# Fitting an antibody to an ASCH domain

How does an antibody grip a surface that mixes charged side chains, exposed backbone and small hydrophobic patches? Charges need partners, backbone needs well-aimed hydrogen bonds, and hydrophobic groups need a close fit. This site on an ASCH domain-containing protein from Aeromicrobium poses all three problems. Every structure and outcome here is a computed prediction, and real binding may differ.

The target: MTFTLRAGDRVMVNGRLRNVTALDAVWAPRVRDRLVELARVRSTTTYGALKEDLGLPHPANGFGRILDLVAEDCRRRQEPRLDALVVTVEHDEVGAGHGEGAAAQREKVYAHWV

The starting antibody Fv: VH: QVQLQESGAEVMKPGASVKISCKATGYSFADYSMEWMKQRPGGGLEYIGEIIPLVSNTYYNEKFKGKATFTADTSSNTAYMQLSSLTSEDSAVYYCARLTNPGEYWGQGTTLTVSS VL: DIELTQSPATLSVTPGDSVSLSCRASQSVVNFLHWYQQKSHEPPRLLIKYASELASGIPSRFSGSGSGTDFTLSINSVETEDFGMYFCGQSFNRLITFGGGTKLEIK

A model of the two together, with the target as the first chain:
């Protein structure tokens, strides 16, 4: 596991205490690794593309929790938030848990990994 | 209260295999990662790897790939580590642990002695 | 692999002394550095997590400091039950690694 969070860990994310599930612990590290690859080439992706590329088993409404865990891992590592690379089809910002300045956050990510 | 109970000490011949068990009580065994550590005489600790019992997902320290194999039986709340092709370098105390927050729990250790 | 180097290897003290143990990482682990105590024939016991957070049930005479590559465990007024081995361990990478340990022994 290339991730700071283990199955069963309790973590505070967006003001809520969450348990890292077994599926989260398998798939969040893989999402992180893919986002690092994209960061190195100054790219973005969408949830749909990630799900297809990695074969994520989570339902669509569970994807936000995976991104929140990736963001928390980044925070713990003192790295820019990789979840900022996941954009909607409509070019909206990453979901409600992202925070302000998604484009600025993406530039920090690129500066860190490129 | 969380408890990890390991199987008893083992004395083995070179070339054999051994299976060490770790029975968990006091928490939802299947939902928590379980880690394995080796401690040689003289005190050095090494991380062998981990298993997520619910889905049998494993990670191994490269040093132990081909040496250690993790399994878990969620019906008996028991994790297993098999060590193969034993040599004297495998003589150590082996710990299972649950390192997840908020609490950290370790088994009592299983002493393995490999002698010819 | 992230290598952890502990110093000194052995520290001989009299009960009541205050001591500091060092752990140096080969690369930054941020604050993902944990301290353990181990007595003979027992599993390790977590003392300090995340460089400075006292683990549940651990006496306040134990404290941790540092970040990045340089970490210190301090014991204020060593008690007789404190003698034993002390290890640092890091969890910044998936591959957990440990220091070689410091033996705290009675002078």
């Amino acid at each position: 596991m290339t991730f700071t969070l283990r199955a069963g860990d309790r973590v505070m994310v967006n003001g809520r205490l969450r348990n890292v599930t077994a599926l989260d612990a398998v798939w969040a590290p893989r999402v992180r690794d893919r986002l690092v690859e994209l960061a190195r080439v100054r790219s973005t992706t969408t949830y749909g593309a990630l799900k297809e590329d990695l074969g994520l088993p989570h339902p669509a409404n569970g994807f936000g929790r995976i991104l929140d865990l990736v963001a928390e891992d980044c925070r713990r590592r003192q790295e820019p938030r990789l979840d900022a690379l996941v954009v909607t089809v409509e070019h909206d910002e990453v979901g409600a848990g992202h925070g302000e300045g998604a484009a600025a956050q993406r530039e920090k990510v690129y500066a860190h990994w490129v | 209260q969380v408890q990890l109970q390991e199987s008893g000490a083992e004395v083995m011949k070179p070339g054999a295999s051994v299976k060490i068990s770790c029975k968990a009580t006091g928490y939802s065994f299947a939902d928590y990662s379980m880690e394995w550590m080796k401690q040689r005489p003289g005190g050095g600790l090494e991380y062998i790897g981990e298993i997520i019992p619910l889905v049998s997902n494993t990670y191994y320290n490269e040093k132990f790939k081909g040496k250690a194999t993790f399994t878990a039986d969620t019906s008996s709340n028991t994790a297993y580590m098999q060590l193969s092709s034993l040599t004297s370098e495998d003589s150590a105390v082996y710990y299972c642990a649950r390192l997840t927050n908020p609490g950290e729990y370790w088994g009592q250790g299983t002493t393995l002695t490999v002698s010819s | 692999d992230i290598e952890l180097t502990q110093s000194p290897a052995t520290l001989s003290v009299t009960p009541g002394d205050s001591v500091s143990l060092s752990c140096r990482a080969s690369q930054s682990v941020v604050n993902f550095l944990h301290w353990y105590q181990q007595k003979s024939h027992e599993p390790p016991r977590l003392l300090i997590k995340y460089a400075s957070e006292l683990a549940s049930g651990i006496p306040s005479r134990f404290s941790g400091s540092g970040s990045g590559t340089d970490f210190t465990l301090s014991i204020n007024s060593v008690e007789t039950e404190d003698f034993g081995m002390y290890f640092c361990g890091q969890s910044f990478n998936r591959l957990i690694t440990f220091g070689g340990g410091t033996k705290l022994e009675i002078k």

Numbering is sequential along each chain. Antibody residues are marked VH or VL, and unmarked residues belong to the target. Each variant is built from, and compared with, the template, the best design so far.

## 1. What do VH I52->Y and VH L54->E do in CDR-H2?

Result: The variant scores far below the template, with no reliable placement on the target. VH I52 normally nestles against A7, A22 and A25, and VH L54 against A22. A bulky ring or a charge could each suit this alanine patch poorly, but their effects cannot be separated.

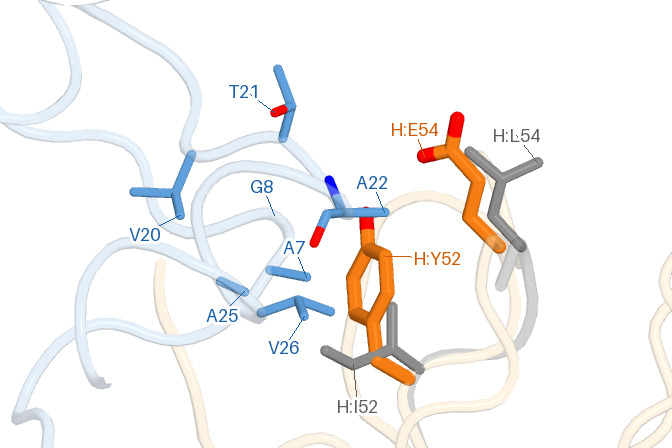
VH I52->Y and VH L54->E overlaid on the template's pose near A7, A22 and A25, with old side chains gray, new ones orange and target residues blue. The close-ups each come from a single predicted structure, whose polar contacts are dashed; only those that persist from model to model count as bonds in the text.

## 2. How do VH T100->K and VH P102->A affect CDR-H3?

Result: A much weaker binder is expected, and the model cannot settle on a pose. In the template, VH T100 lies against the strand residues G8 and D9, while VH P102 grazes R10. Lysine may be too long despite the nearby acid, or losing proline may loosen the loop.

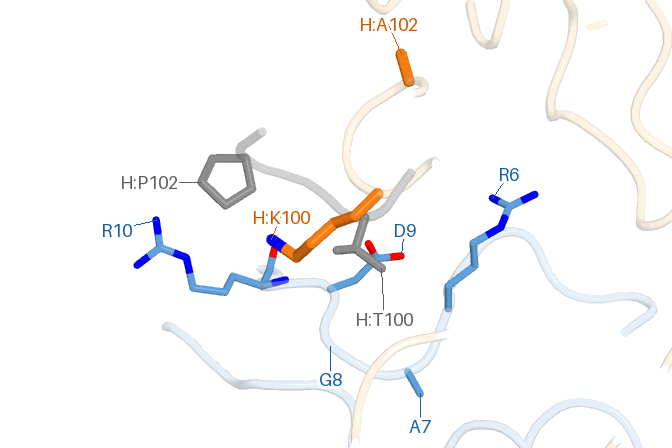
VH T100->K and VH P102->A overlaid on the template's pose beside G8, D9 and R10.

## 3. What follows from VH N57->V with VL F32->L?

Result: This variant scores above the template and replaces it. VH V57 keeps the asparagine's contact with V26, plausibly giving that helix residue a better hydrophobic partner. VL L32 only brushes T4 and R76, where phenylalanine sat more firmly. Either edit, or both, could supply the gain.

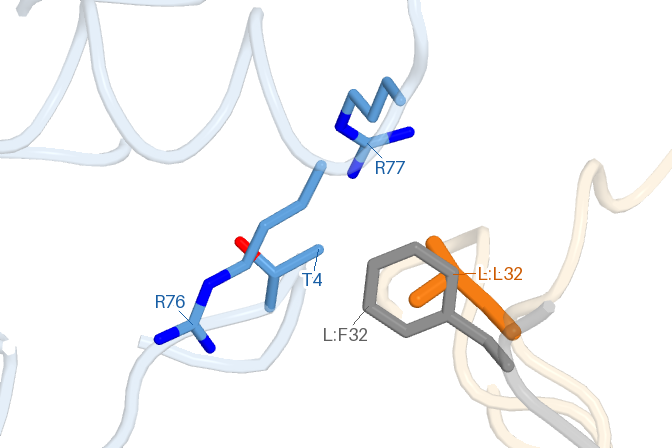
VL F32->L beside T4, R76 and R77.

## 4. What about VH Y32->F and VL I96->L?

Result: The pair is expected to make a stronger binder, and both edits enter the template. VH F32 rests on G8 as tyrosine did, so that contact needs no hydroxyl. VL I96 skimmed R6, whereas leucine makes no lasting target contact. These small differences do not explain the improvement.

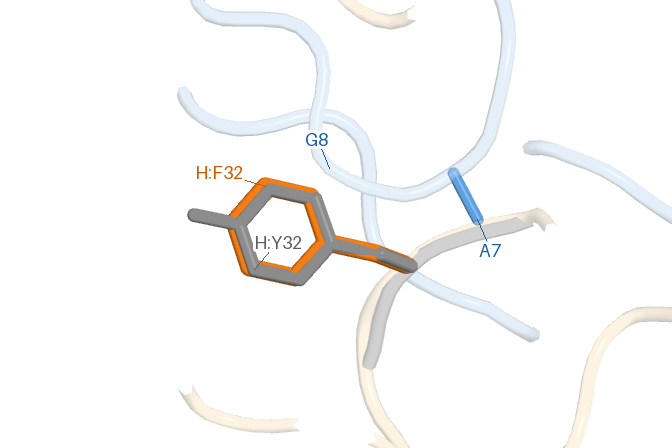
VH Y32->F next to A7 and G8.

## 5. How does the design respond to VH E35->D and VH L54->I?

Result: It scores level with the template, which stays. The shorter VH D35 still forms the salt bridge with R6, suggesting that charge matters more here than exact length. VH I54 meets A22 more lightly than leucine does.

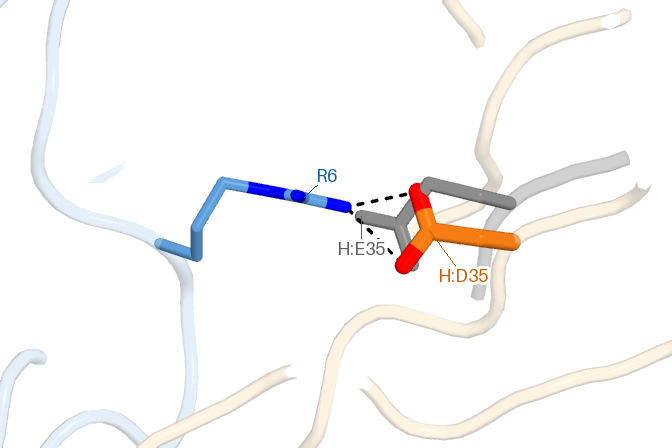
VH E35->D beside R6.

## 6. What happens with VH Y59->F and VL V30->A?

Result: Predicted binding is about the same, and neither edit is kept. VH F59 loses the tyrosine's contact with M1, while VL A30 still meets R77 and Q78, as valine does. Neither the hydroxyl nor the valine's extra bulk appears essential.

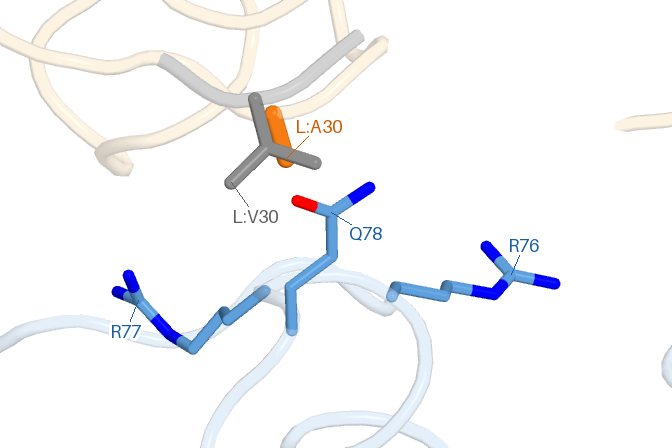
VL V30->A near R76, R77 and Q78.

## 7. What do VH T100->Y and VH N101->Q bring to CDR-H3?

Result: The variant scores below the template. VH Y100 leans on R6 instead of G8 and D9. VH N101 uses its backbone to hydrogen-bond with D9 and R10; glutamine instead bonds to the backbone of A7 and lies against G8 and D9. The new contacts apparently fail to make up for the original strand pairing.

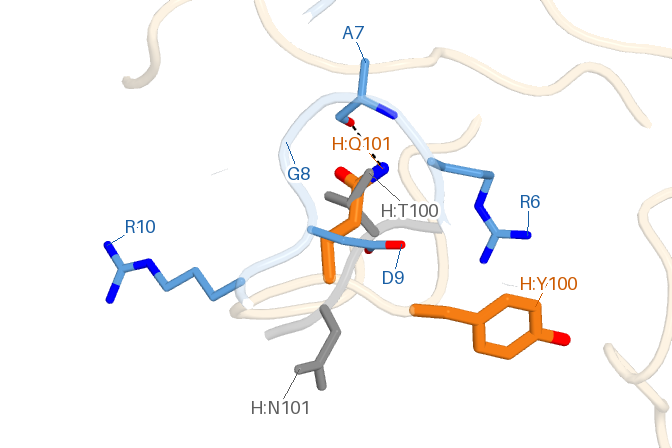
VH T100->Y and VH N101->Q along the target stretch from R6 to R10.

## 8. How does VH I52->Y fare with VH L99->W?

Result: This is expected to be a far weaker binder, with no dependable pose. Tyrosine again replaces the isoleucine fitted against A7, A22 and A25. VH L99 has no consistent target contact, but tryptophan there could disturb CDR-H3 from within.

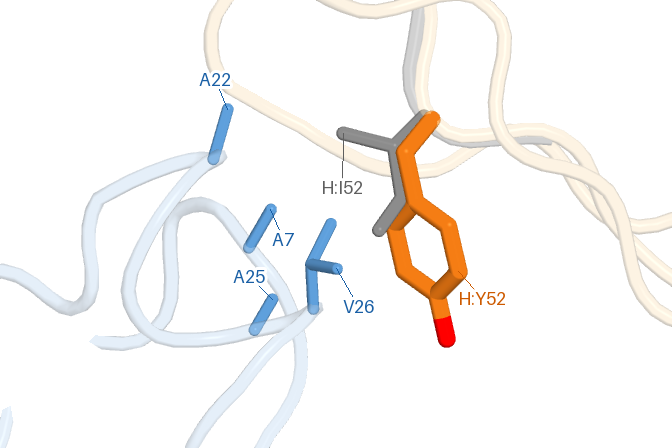
VH I52->Y overlaid on the template's pose near A7, A22, A25 and V26.

## 9. What is the effect of VH S33->I and VL L32->I?

Result: The design scores well below the template, and its placement is uncertain. VH S33 sits against R6 and hydrogen-bonds to the backbone of A7. Isoleucine removes the hydroxyl and may crowd that close approach. VL L32, which contacts R76 in the template, also changes shape, so the cause remains open.

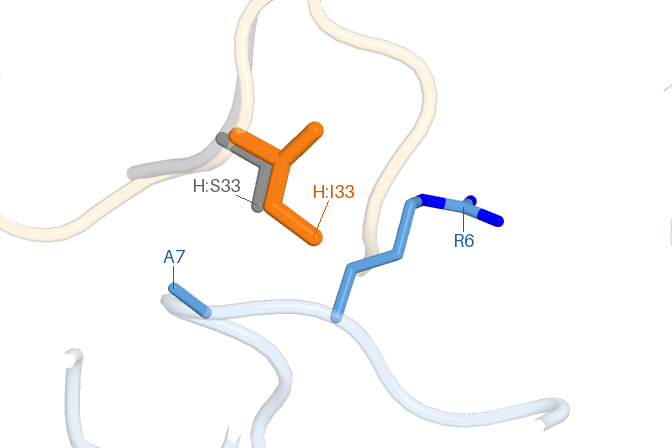
VH S33->I overlaid on the template's pose beside R6 and A7.

## 10. Where do VL V30->L and VL R94->P lead?

Result: They give a much weaker predicted binder, lacking a trustworthy pose. VL V30 normally meets R77 and Q78, and VL R94 lies against M1. Leucine may overfill a spot that tolerates alanine, or proline may distort CDR-L3 by constraining its backbone.

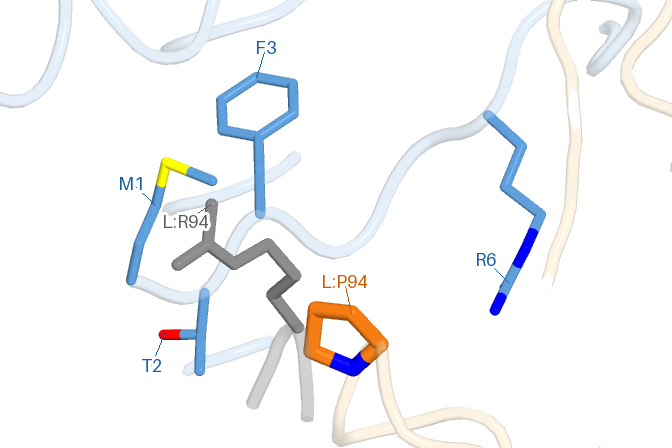
VL R94->P near M1, T2, F3 and R6.

## 11. What comes of VH A30->T and VH G103->D?

Result: The variant scores on a par with the template and is not adopted. Neither position, in CDR-H1 and CDR-H3 respectively, holds a contact with the target before or after, which probably explains the tolerance.

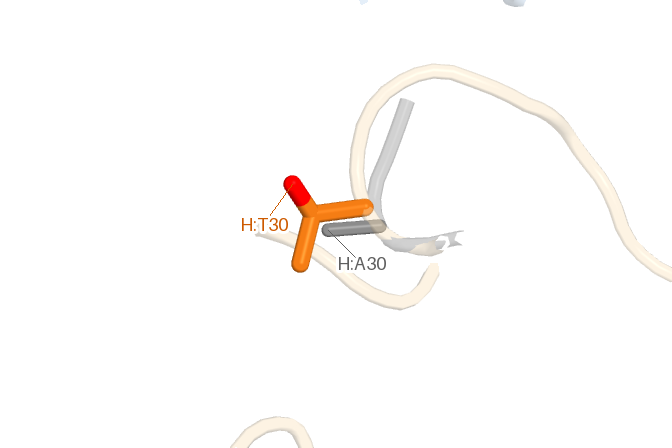
VH A30->T, with no target residue close enough to draw.

## 12. How do VH D31->W and VH L99->Y play out?

Result: The pair scores far below the template and yields no convincing complex. VH D31 pairs backbone to backbone with G8. Tryptophan could in principle keep that bond, but its bulk may displace the loop. Alternatively, an aromatic ring at VH 99, as in variant 8, may disrupt CDR-H3.

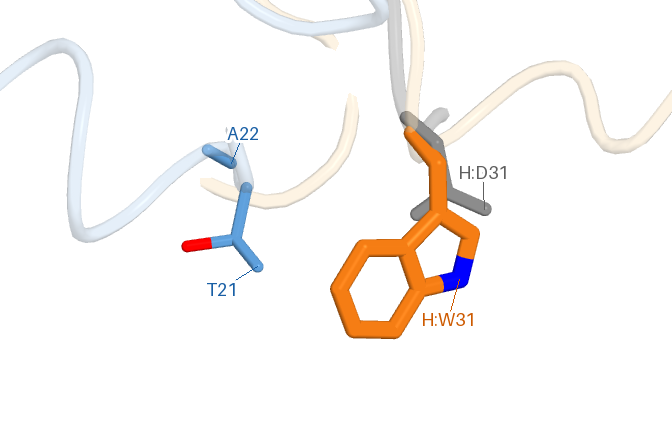
VH D31->W near T21 and A22.

## 13. What does VH I52->Y do alongside VL R94->I?

Result: A far weaker binder is expected, again without a secure pose. The edits replace the partner of the alanine patch and the arginine beside M1. Every variant carrying VH Y52 has dropped sharply, which suggests crowding, although that edit never appears alone.

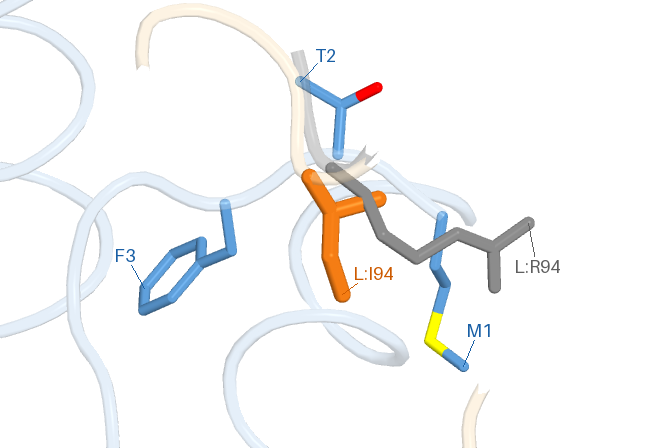
VL R94->I overlaid on the template's pose by M1, T2 and F3.

## 14. What changes with VH F32->V and VH N101->Y?

Result: This variant scores below the template. VH V32 only grazes A7 and G8, where the ring lay against G8. VH Y101 keeps the backbone bond to D9 but loses the one to R10. VH T100 also trades G8 for R6, and VH Y59 leaves M1, suggesting a wider shift in the fit.

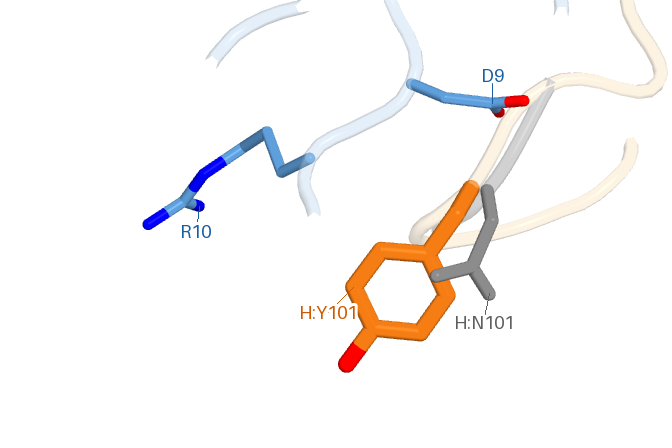
VH N101->Y beside D9 and R10.

## 15. What is the outcome of VL L32->D and VL F92->Y?

Result: The design is expected to be a much weaker binder, and no pose stands out. In the template, VL L32 contacts R76, while VL F92 lies along R77 and hydrogen-bonds to it through its own backbone. Aspartate might seem a natural partner for arginine, but burying a charge is costly without good geometry. The added tyrosine hydroxyl could also interfere.

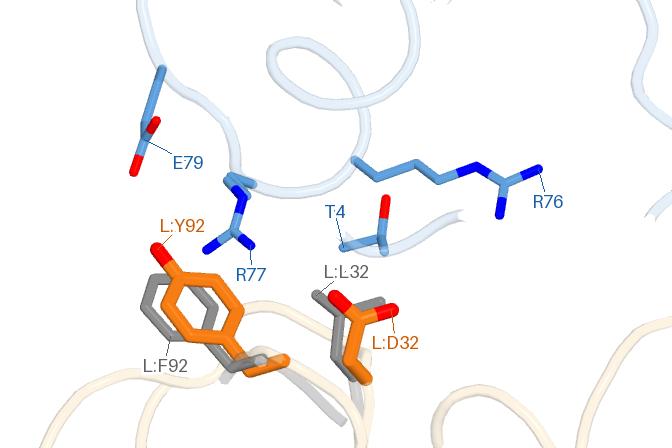
VL L32->D and VL F92->Y overlaid on the template's pose near T4, R76, R77 and E79.

## What this target wants

The best design is variant 4, carrying VH Y32->F, VH N57->V, VL F32->L and VL I96->L. It scores far above the start, with moderate confidence in its predicted interface.

Its sequence: VH: QVQLQESGAEVMKPGASVKISCKATGYSFADFSMEWMKQRPGGGLEYIGEIIPLVSVTYYNEKFKGKATFTADTSSNTAYMQLSSLTSEDSAVYYCARLTNPGEYWGQGTTLTVSS VL: DIELTQSPATLSVTPGDSVSLSCRASQSVVNLLHWYQQKSHEPPRLLIKYASELASGIPSRFSGSGSGTDFTLSINSVETEDFGMYFCGQSFNRLLTFGGGTKLEIK

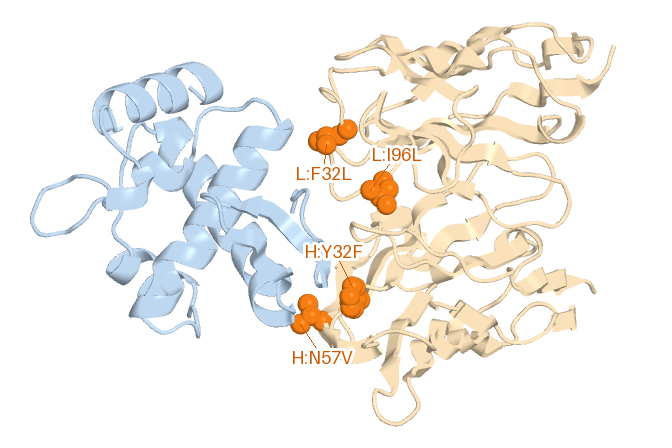
The whole final complex, with the target pale blue, the binder pale orange and side chains that differ from the start as orange spheres.

The predictions favor preserving the hydrogen bonds to the target stretch from A7 to R10, made by VH D31, VH S33 and VH N101. Around them, the preferred side chains are a ring at VH 32, a small hydroxyl-bearing residue at VH 33, and threonine, asparagine and proline at VH 100 to 102. An acid at VH 35, either glutamate or aspartate, pairs with R6.

Against the helix bearing A22, A25 and V26, the model favors aliphatic residues at VH 52, 54, 55 and 57. By R76, R77 and Q78, it favors a small residue at VL 30, leucine at VL 32 and phenylalanine at VL 92, with VL R94 retained beside M1.

The clearest things to avoid are tyrosine at VH 52, aromatics at VH 99, larger residues at VH 100 and 101, and proline or isoleucine at VL 94. Each recurs in lower-scoring variants, but all edits come in pairs, so these preferences remain inferences.